Side-chain swaps in a minibinder against a Streptomyces site-specific integrase

The starting design was a helical minibinder of 87 residues, modelled with its first and fourth helices lying against a largely helical surface of a Streptomyces site-specific integrase. The target sequence may represent a single domain of that protein. All structures and binding outcomes described here were computed, and none was measured.

Target: MLQGDAPERDLAAFVLPELGRLQDTGDQWAPYQLLDQDGVVVDPVRVFFAELQAEDKPASTVRSYGMDLLRWWRFLWALNIEWNRATRTDARDFIRWMQIANKPQRLH

Starting design: MSEEELAEELAEEIQEFVAELRRAPGGSPREKKKIVIEFARELRKSEAYKRLDERLKTFVLAFLVMLVNAVLKKAEEEEEEEEEERQ

Predicted structure:
């Protein structure tokens, strides 16, 4: 019986699943949306993007935030955590993972 | 204290706030939204938030919105069910 024991995974080696995607809608009112693996829009991200639009953020900014949110969503899925039940520990681990992944990222 | 540690503390405050919001009896979705708006305003004024770079600020706000979204949607569903049952 497994104990659900990836709380201190080696974050440097952690690989996100290729689930979901950030879709360019072509619609200036909602230029991006986050889709889960079934092609269904992830609702809390849609709400967040609507708030960014209300603040008049440019589409490139929305896209950049969307890529981080896609990684967050994939991170939670890899850990079998529902997005609405994430804890402060999950956020801590994701924040640390972002810093690690960011250093070897596409700086070309 | 590093930016990462500040963001972790804010995530903890957010989780505690959401837990209290979830436990609060009887609040309408509108009342809960007002409480969330005030919390977000205070969060954005905090020294810890102001010291974060833009990516961490964005994550902190997204974390709040995602967790609160579930609480608010549940409150809306409960209000609709109660109205239907009272007819």
């Amino acid at each position: 019986m497994l104990q659900g024991d990836a709380p201190e995974r080696d974050l440097a080696a952690f690989v996100l699943p290729e689930l979901g995607r950030l879709q360019d809608t072509g619609d200036q009112w909602a230029p991006y949306q986050l889709l889960d693996q079934d092609g269904v829009v992830v609702d809390p991200v849609r709400v967040f993007f609507a708030e960014l639009q209300a603040e008049d953020k440019p589409a490139s900014t929305v896209r950049s935030y969307g890529m981080d949110l896609l990684r967050w969503w994939r991170f939670l899925w890899a850990l079998n955590i529902e997005w609405n039940r994430a804890t402060r520990t999950d956020a801590r681990d994701f924040i640390r993972w972002m810093q690690i992944a960011n250093k070897p990222q596409r700086l070309h | 204290m590093s930016e990462e540690e500040l963001a972790e503390e804010l995530a903890e405050e957010i989780q505690e706030f959401v837990a209290e919001l979830r436990r609060a009896p009887g609040g309408s979705p509108r009342e809960k939204k007002k409480i969330v708006i005030e919390f977000a305003r205070e969060l954005r004024k905090s020294e810890a938030y102001k010291r974060l770079d833009e990516r961490l600020k964005t994550f902190v706000l997204a974390f709040l919105v995602m967790l609160v979204n579930a609480v608010l949607k549940k409150a809306e569903e409960e209000e609709e069910e109660e109205e239907e049952e009272r007819q």

Binder helix 4 supplied most of the nonpolar contact. Its F59 sat among target W72, A91, F94 and I95, its F63 lay against target W72, A86, T87 and A91, and its M66 met target P44, W72 and W83. On either side, binder R55 and K73 formed salt bridges with target D68 and D43, respectively. Helix 1 presented an acidic face, pairing binder E8 with target R96 and binder E12 with target R88. Each step was made on the best design so far, called the current lead, and every swap refers to the binder.

Step 1 introduced A7S+F59N+L67Q. Benchmarked against the starting design, the variant ranked far lower for predicted binding. Binder F59 had occupied a hydrophobic patch, while L67 had rested on target N84 and A7 had grazed target I95. The variant could not be placed reliably, leaving its contacts unknown. A small polar amide would be a poor partner for target W72 and F94, although the effect of F59N was not isolated.

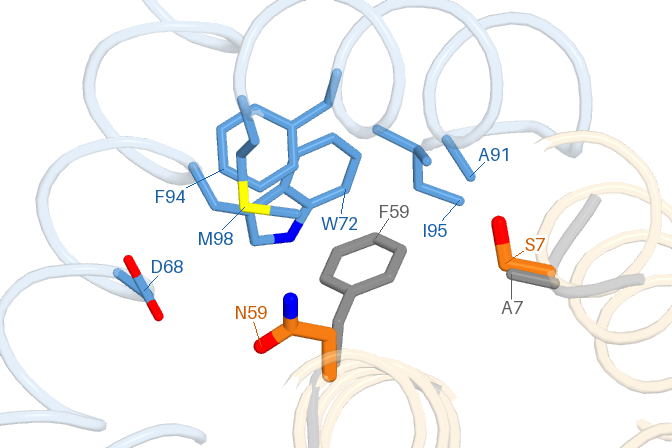
F59N and A7S, laid onto the earlier design's pose near target W72, F94 and I95, with old side chains in gray, new ones in orange and target residues in blue. In every panel, a dashed line is a polar contact in that particular model; the text goes by what most predictions agree on, which may be fewer bonds.

Step 2 tried E4I+F59Y+L61P. Had it gone ahead, the current lead would have remained by far the better predicted binder. Binder E4 had lain against target I95 and Q99, and binder L61 had just reached target F48. No dependable arrangement emerged for the variant. Tyrosine kept the ring at position 59 but added a hydroxyl that is costly to bury, and proline, lacking a backbone NH, could have disrupted helix 4.

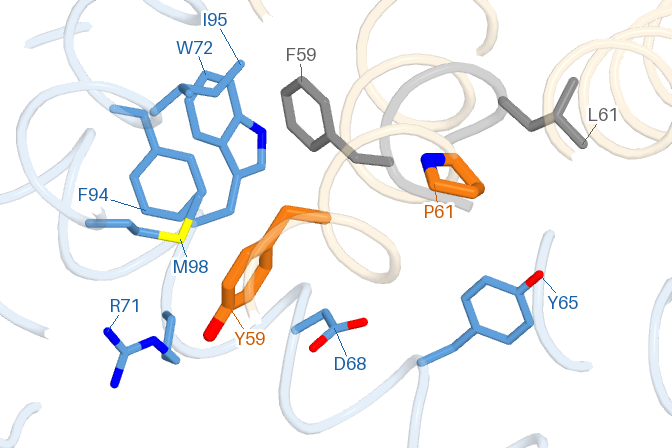
F59Y and L61P, with target Y65, W72, F94 and I95.

Step 3 combined E4D+R44M+F59Q. The computed binding outcome, with the current lead as the point of comparison, was a large loss. The swaps shortened binder E4, removed the charge of binder R44 near target E55, and replaced the ring of binder F59 with a polar chain. The new contacts were uncertain, but poorer coverage of the hydrophobic patch was again a plausible contributor.

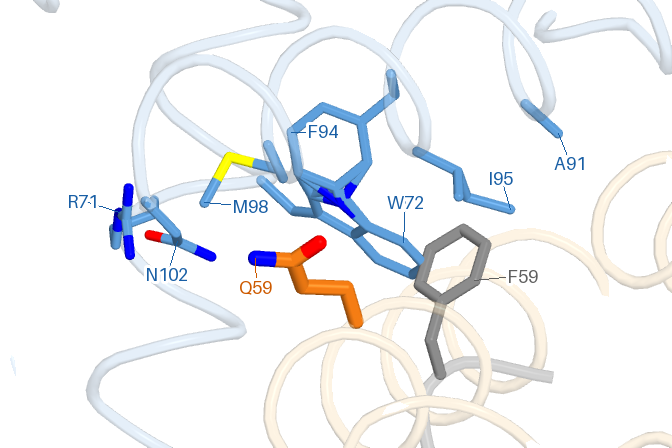
F59Q, with target W72, A91, F94 and I95.

Step 4 introduced T58M+F63M+K73R. Against the current lead, the variant ranked lower for predicted binding. Binder T58 had leaned on target Y65, F63 had covered the surface around target A86 and A91, and K73 had paired with target D43. Arginine preserved the charge, whereas the flexible methionines changed the shape of the contact face. Without a trustworthy model of the complex, the loss could not be traced to any contact.

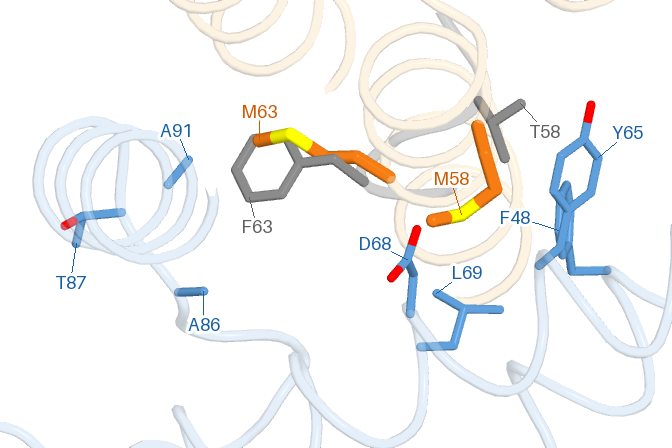
T58M and F63M, with target Y65, A86, T87 and A91.

Step 5 made the single swap A11F. With it in place, the current lead was predicted to be far outperformed as a binder. Alanine had only brushed target R88 and A91, whereas phenylalanine settled against target R88, A91, R92 and I95. Arginine has a hydrocarbon stem beneath its charged tip, so the ring probably filled a space that was more nonpolar than the sequence suggested.

The surrounding salt bridges also rearranged. Binder E8 moved from target R96 to R88 and R92, binder E4 left target Q99 and paired with R96, and binder E12 lost its bridge to target R88. A11F was carried forward.

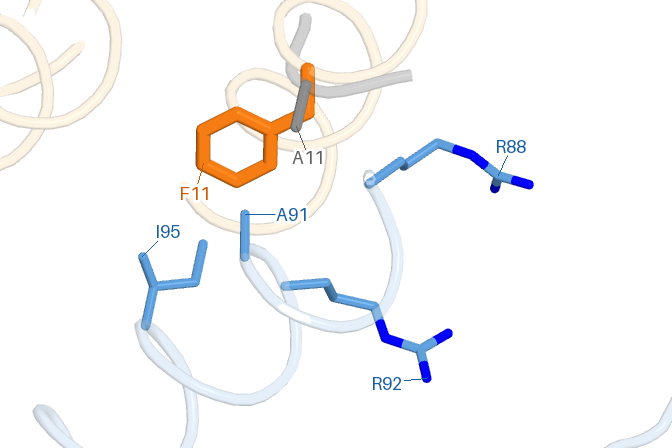
A11F, with target R88, A91, R92 and I95.

Step 6 tried E4R+E8D+F11I. Relative to the new lead, the predicted binding outcome was a large loss. The variant's position on the target was unresolved. E4R put a positive charge where the binder had paired with target R96, E8D shortened the acid serving target R88 and R92, and F11I removed the newly added ring. Charge repulsion and poorer filling were both reasonable explanations.

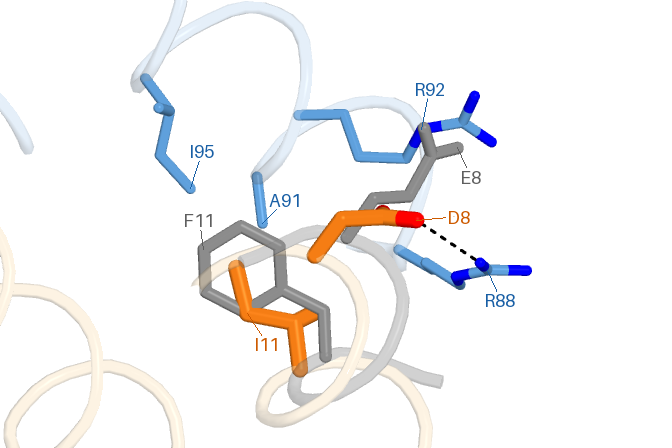
F11I and E8D, with target R88, A91, R92 and I95.

Step 7 introduced E4V+E12Q+F59L. Benchmarked against the current lead, it ranked lower for modelled binding. Binder V4 gave up the bridge to target R96 and only skimmed target I95 and Q99, while binder Q12 gained a hydrogen bond to target R88. Binder L59 kept target F94 and reached M98 but lost W72, A91 and I95, and binder F11 slipped off target R92. The new hydrogen bond apparently did not offset these losses.

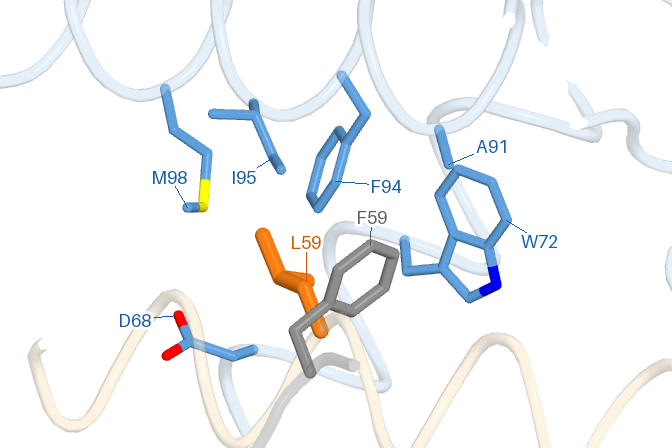
F59L, with target W72, A91, F94, I95 and M98.

Step 8 tested A62T. Had it been adopted, the current lead would have been the better predicted binder of the two. Alanine had touched target F48, while threonine met target L69 instead. Binder T58 also lost its contact with target F48 and its hydrogen bond to target Y65, and binder E4 drew away from target I95. A polar, beta-branched residue, which favors helices less than alanine does, may have fitted this nonpolar site awkwardly.

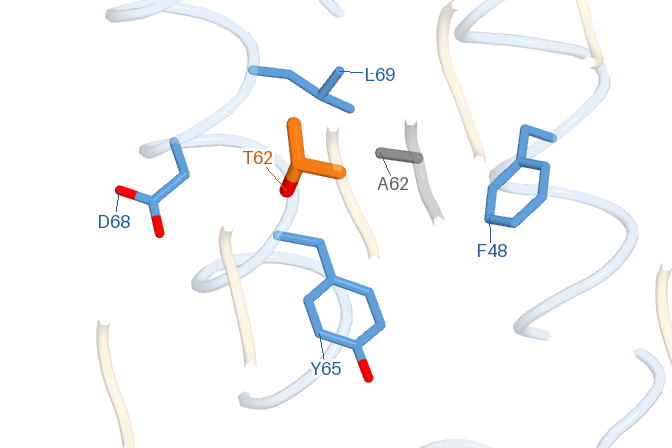
A62T, with target F48, Y65 and L69.

Step 9 combined R55E+L56W+L61A. Its computed binding outcome against the current lead was a large loss. Binder R55 had bridged to target D68 despite lying near the positive target R71, and glutamate would reverse both relationships. Tryptophan added bulk where binder L56 had met target I95, and L61A trimmed a marginal contact with target F48. No reliable placement was obtained, so repulsion from target D68 and crowding remained conjectures.

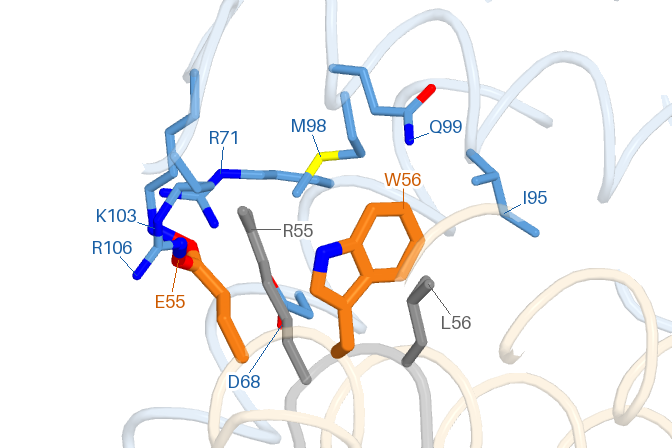
R55E and L56W, with target D68, R71, I95 and M98.

Step 10 tested M66L. Compared with the current lead, it ranked about equally for predicted binding. Methionine had contacted target P44, W72 and W83, and leucine kept P44 and W83 while exchanging W72 for V45. One hydrophobic contact seemed to stand in for another, and the lead retained M66.

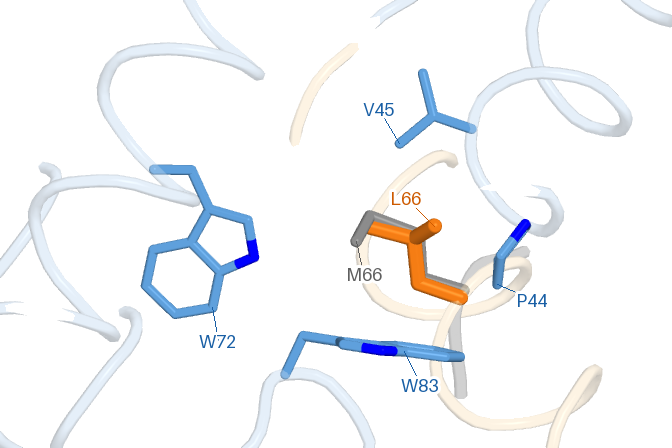
M66L, with target P44, V45, W72 and W83.

Step 11 tried E4F+E12Q+F59L. Had it gone ahead, the current lead would have been expected to bind better. Binder F4 lay against target I95 and Q99 but could not bridge to R96. Binder Q12 again donated or accepted a hydrogen bond at target R88, and binder L59 again reached only target F94 and M98. Elsewhere, binder E8 lost its bridge to target R88, T58 its hydrogen bond to target Y65, and A62 its contact with target F48, suggesting a broader loosening.

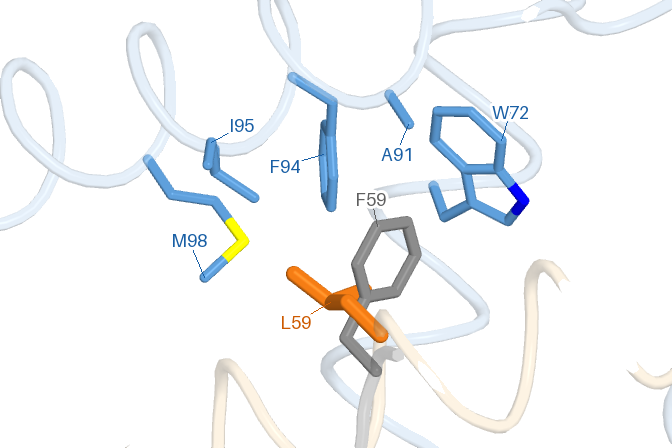
F59L, with target W72, A91, F94, I95 and M98.

Step 12 made the swap F59L alone. The predicted binding outcome, relative to the current lead, was a large loss. Leucine once more held target F94 and M98 while releasing W72, A91 and I95. Helix 1 was affected too, as binder E4 left target I95 and both the E8 bridge and the F11 contact to target R92 disappeared. Hydrophobicity alone thus seemed insufficient, with the broad, flat ring needed to span the patch. The accompanying swaps in steps 7 and 11 may have softened the loss, but their shared E12Q was never tested alone.

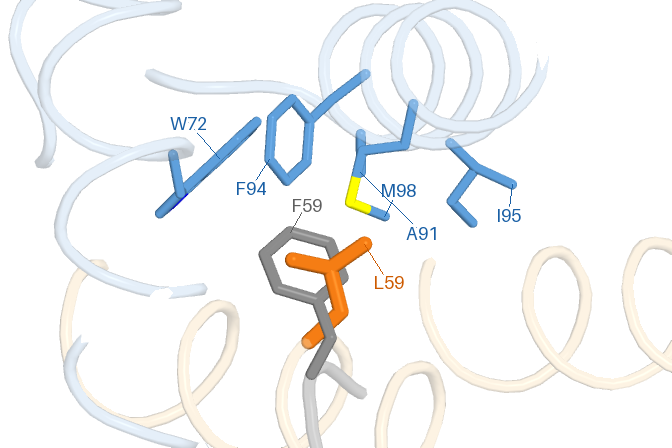
F59L, shown beside target W72, A91, F94, I95 and M98.

Step 13 introduced N69Y. Benchmarked against the current lead, the variant ranked higher for predicted binding. Asparagine had rested only on target W83. Tyrosine kept that contact, extended across target D43, P44 and V47, and formed a hydrogen bond with D43. A ring with a polar tip plausibly suited this site, where nonpolar surface adjoined an acid. N69Y joined A11F in the lead.

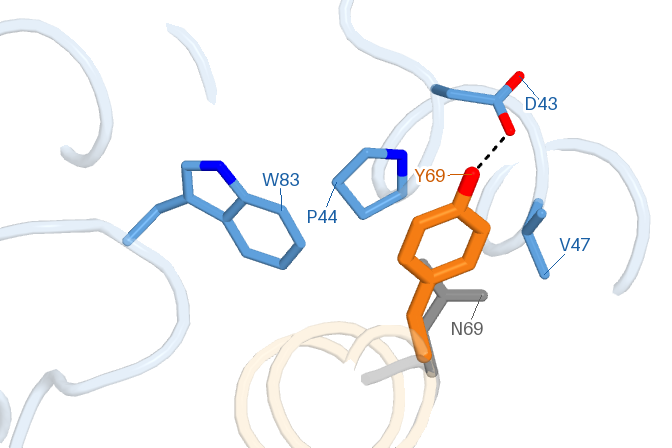
N69Y, with target D43, P44, V47 and W83.

Step 14 tested G26E. Had it been adopted, the current lead would have been roughly matched in predicted binding. The position lay in a binder loop, and neither residue made lasting contact with the target, consistent with the unchanged ranking. The swap was not kept.

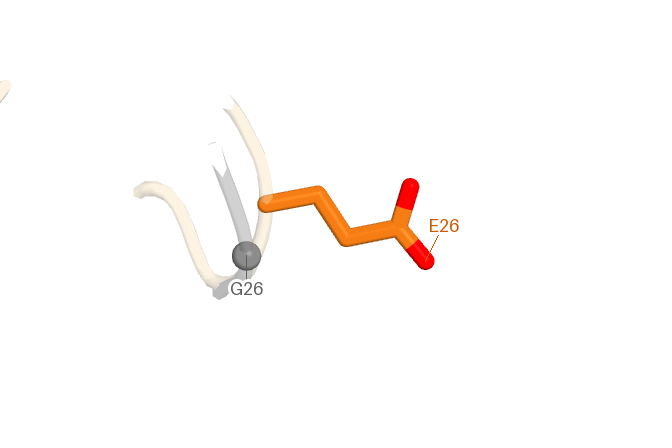
G26E, with no target residue near enough to be drawn.

Step 15 combined E12Y+L67V+Y69K. With the current lead as the reference, the computed binding outcome was a large loss. Binder E12 had lain along target R88, L67 against target N84, and Y69 across the surface from target D43 to W83. Lysine might pair with target D43 but would hardly reproduce the ring's coverage. The complex was too uncertain to confirm this or to exclude the other swaps as causes.

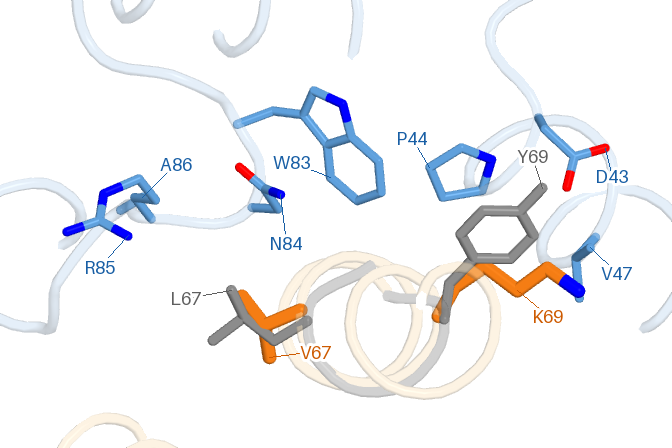
Y69K and L67V, with target D43, P44, W83 and N84.

Step 16 introduced E8D+I37K+A62F. Against the current lead, the variant ranked higher for modelled binding. In that lead, binder A62 had touched target F48 and L69, and phenylalanine kept both while reaching V45 and W72. Binder F63 relinquished target W72, and binder Q15 gained contact with target R88. Binder D8 still bridged to target R88 and touched R92, though it no longer bridged to the latter, and position 37 made no persistent target contact before or after.

Better filling by F62 was the most evident explanation, although it was not isolated. It also suggested that the difficulty with threonine in step 8 had been shape or polarity rather than size. All three swaps were carried forward.

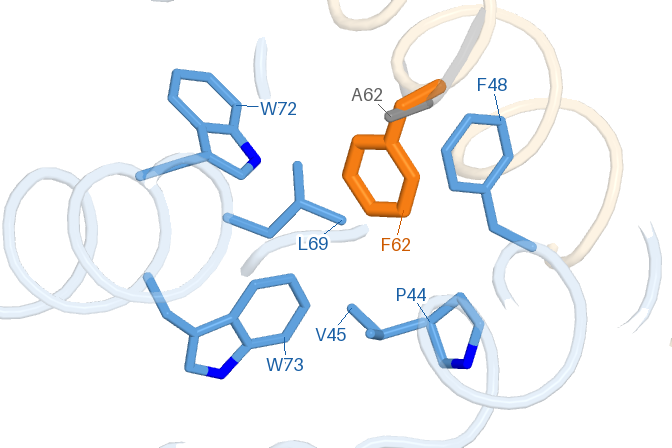
A62F, with target V45, F48, L69 and W72.

Step 17 tried E4V+R44K+T58G. Had it gone ahead, the current lead would have been about equalled as a predicted binder. Binder V4 stayed against target I95 and R96 without the salt bridge, and binder K44 preserved the bridge that R44 had made to target E55. Binder G58 lost the hydrogen bond to target Y65 and most of the contact with target F48 and Y65, while binder A70 left target W83. Compensation may have come from a bridge between binder E12 and target R88 and from new contacts of binder F59 and V65 with target L69 and V47, respectively. The lead was unchanged.

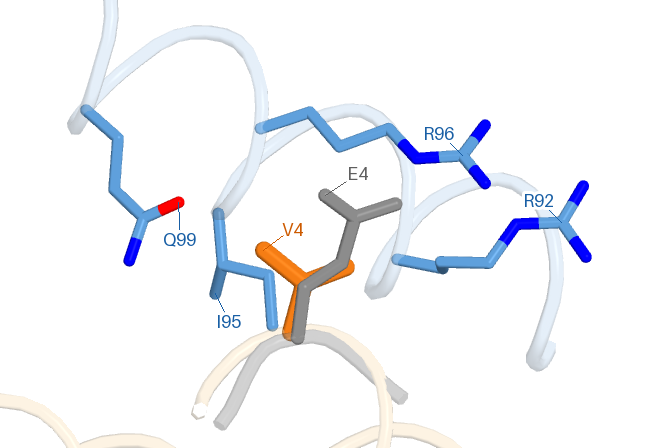
E4V, with target R92, I95, R96 and Q99.

Step 18 applied M66L to the lead now carrying F62 and Y69. The predicted binding outcome against that lead was a loss. Leucine retained methionine's contacts with target W72 and W83 and added P44, so its own contacts did not explain the result. However, binder Q15 no longer lay against target R88, nor binder A70 against target W83. Because the swap had been neutral in step 10, the larger neighbors may have made methionine's flexibility more valuable.

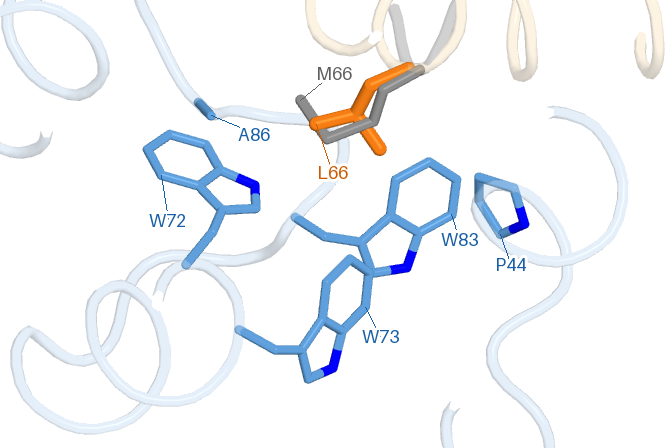
M66L, with target P44, W72 and W83.

Step 19 tested E4V alone. Benchmarked against the current lead, it ranked about equally for predicted binding. Valine maintained contact with target I95 and R96 but lost the salt bridge, and binder Q15 made less contact with target R88. The bridge therefore seemed to contribute little, as is common for ion pairs exposed to water. The lead retained E4.

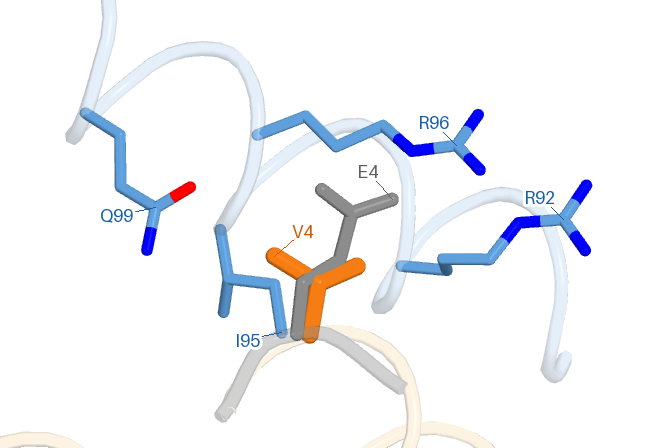
E4V, shown beside target R92, I95, R96 and Q99.

The best design overall came from step 16 and differed from the start by E8D+A11F+I37K+A62F+N69Y. It ranked far above the starting design for predicted binding, and its interface was modelled with confidence.

Final design: MSEEELADELFEEIQEFVAELRRAPGGSPREKKKIVKEFARELRKSEAYKRLDERLKTFVLFFLVMLVYAVLKKAEEEEEEEEEERQ

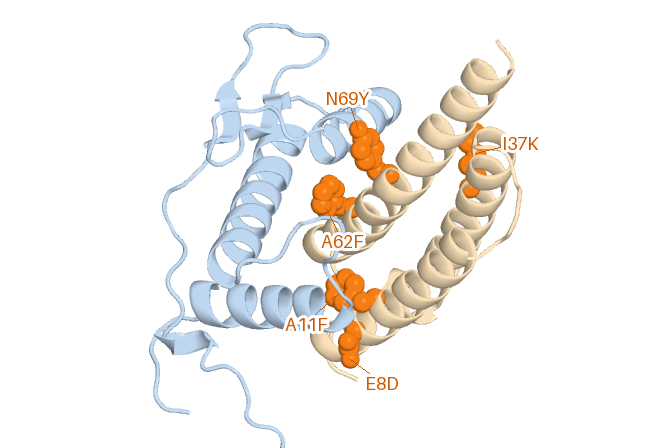
The whole final complex, with the target in pale blue, the binder in pale orange and the side chains that differ from the start as orange spheres.

Overall, the predictions favored aromatic side chains spread across the target's nonpolar surface. The clearest cases were binder F59, against target W72, A91, F94 and I95, and binder F11, against target A91, I95 and the adjacent arginines. Binder Y69 was favored where a ring could cover target P44, V47 and W83 while hydrogen bonding to D43. Binder F62, beside target F48 and L69, was supported only as part of a combination. Binder F63 and M66 completed this face, with methionine preferred to leucine in the later background.

Around that core, the favored models placed binder acids at positions 4, 8 and 12 near target R88, R92 and R96, and basic residues at binder positions 44 and 55 opposite target E55 and D68. Some of this rim was tolerant, since valine served about as well as glutamate at position 4. The predictions argued directly against leucine at binder position 59 and threonine at 62. From combined swaps only, they also cautioned against polar groups at 59, removing the rings at 11, 63 or 69, reversing the charges at 4 or 55, and placing proline in helix 4.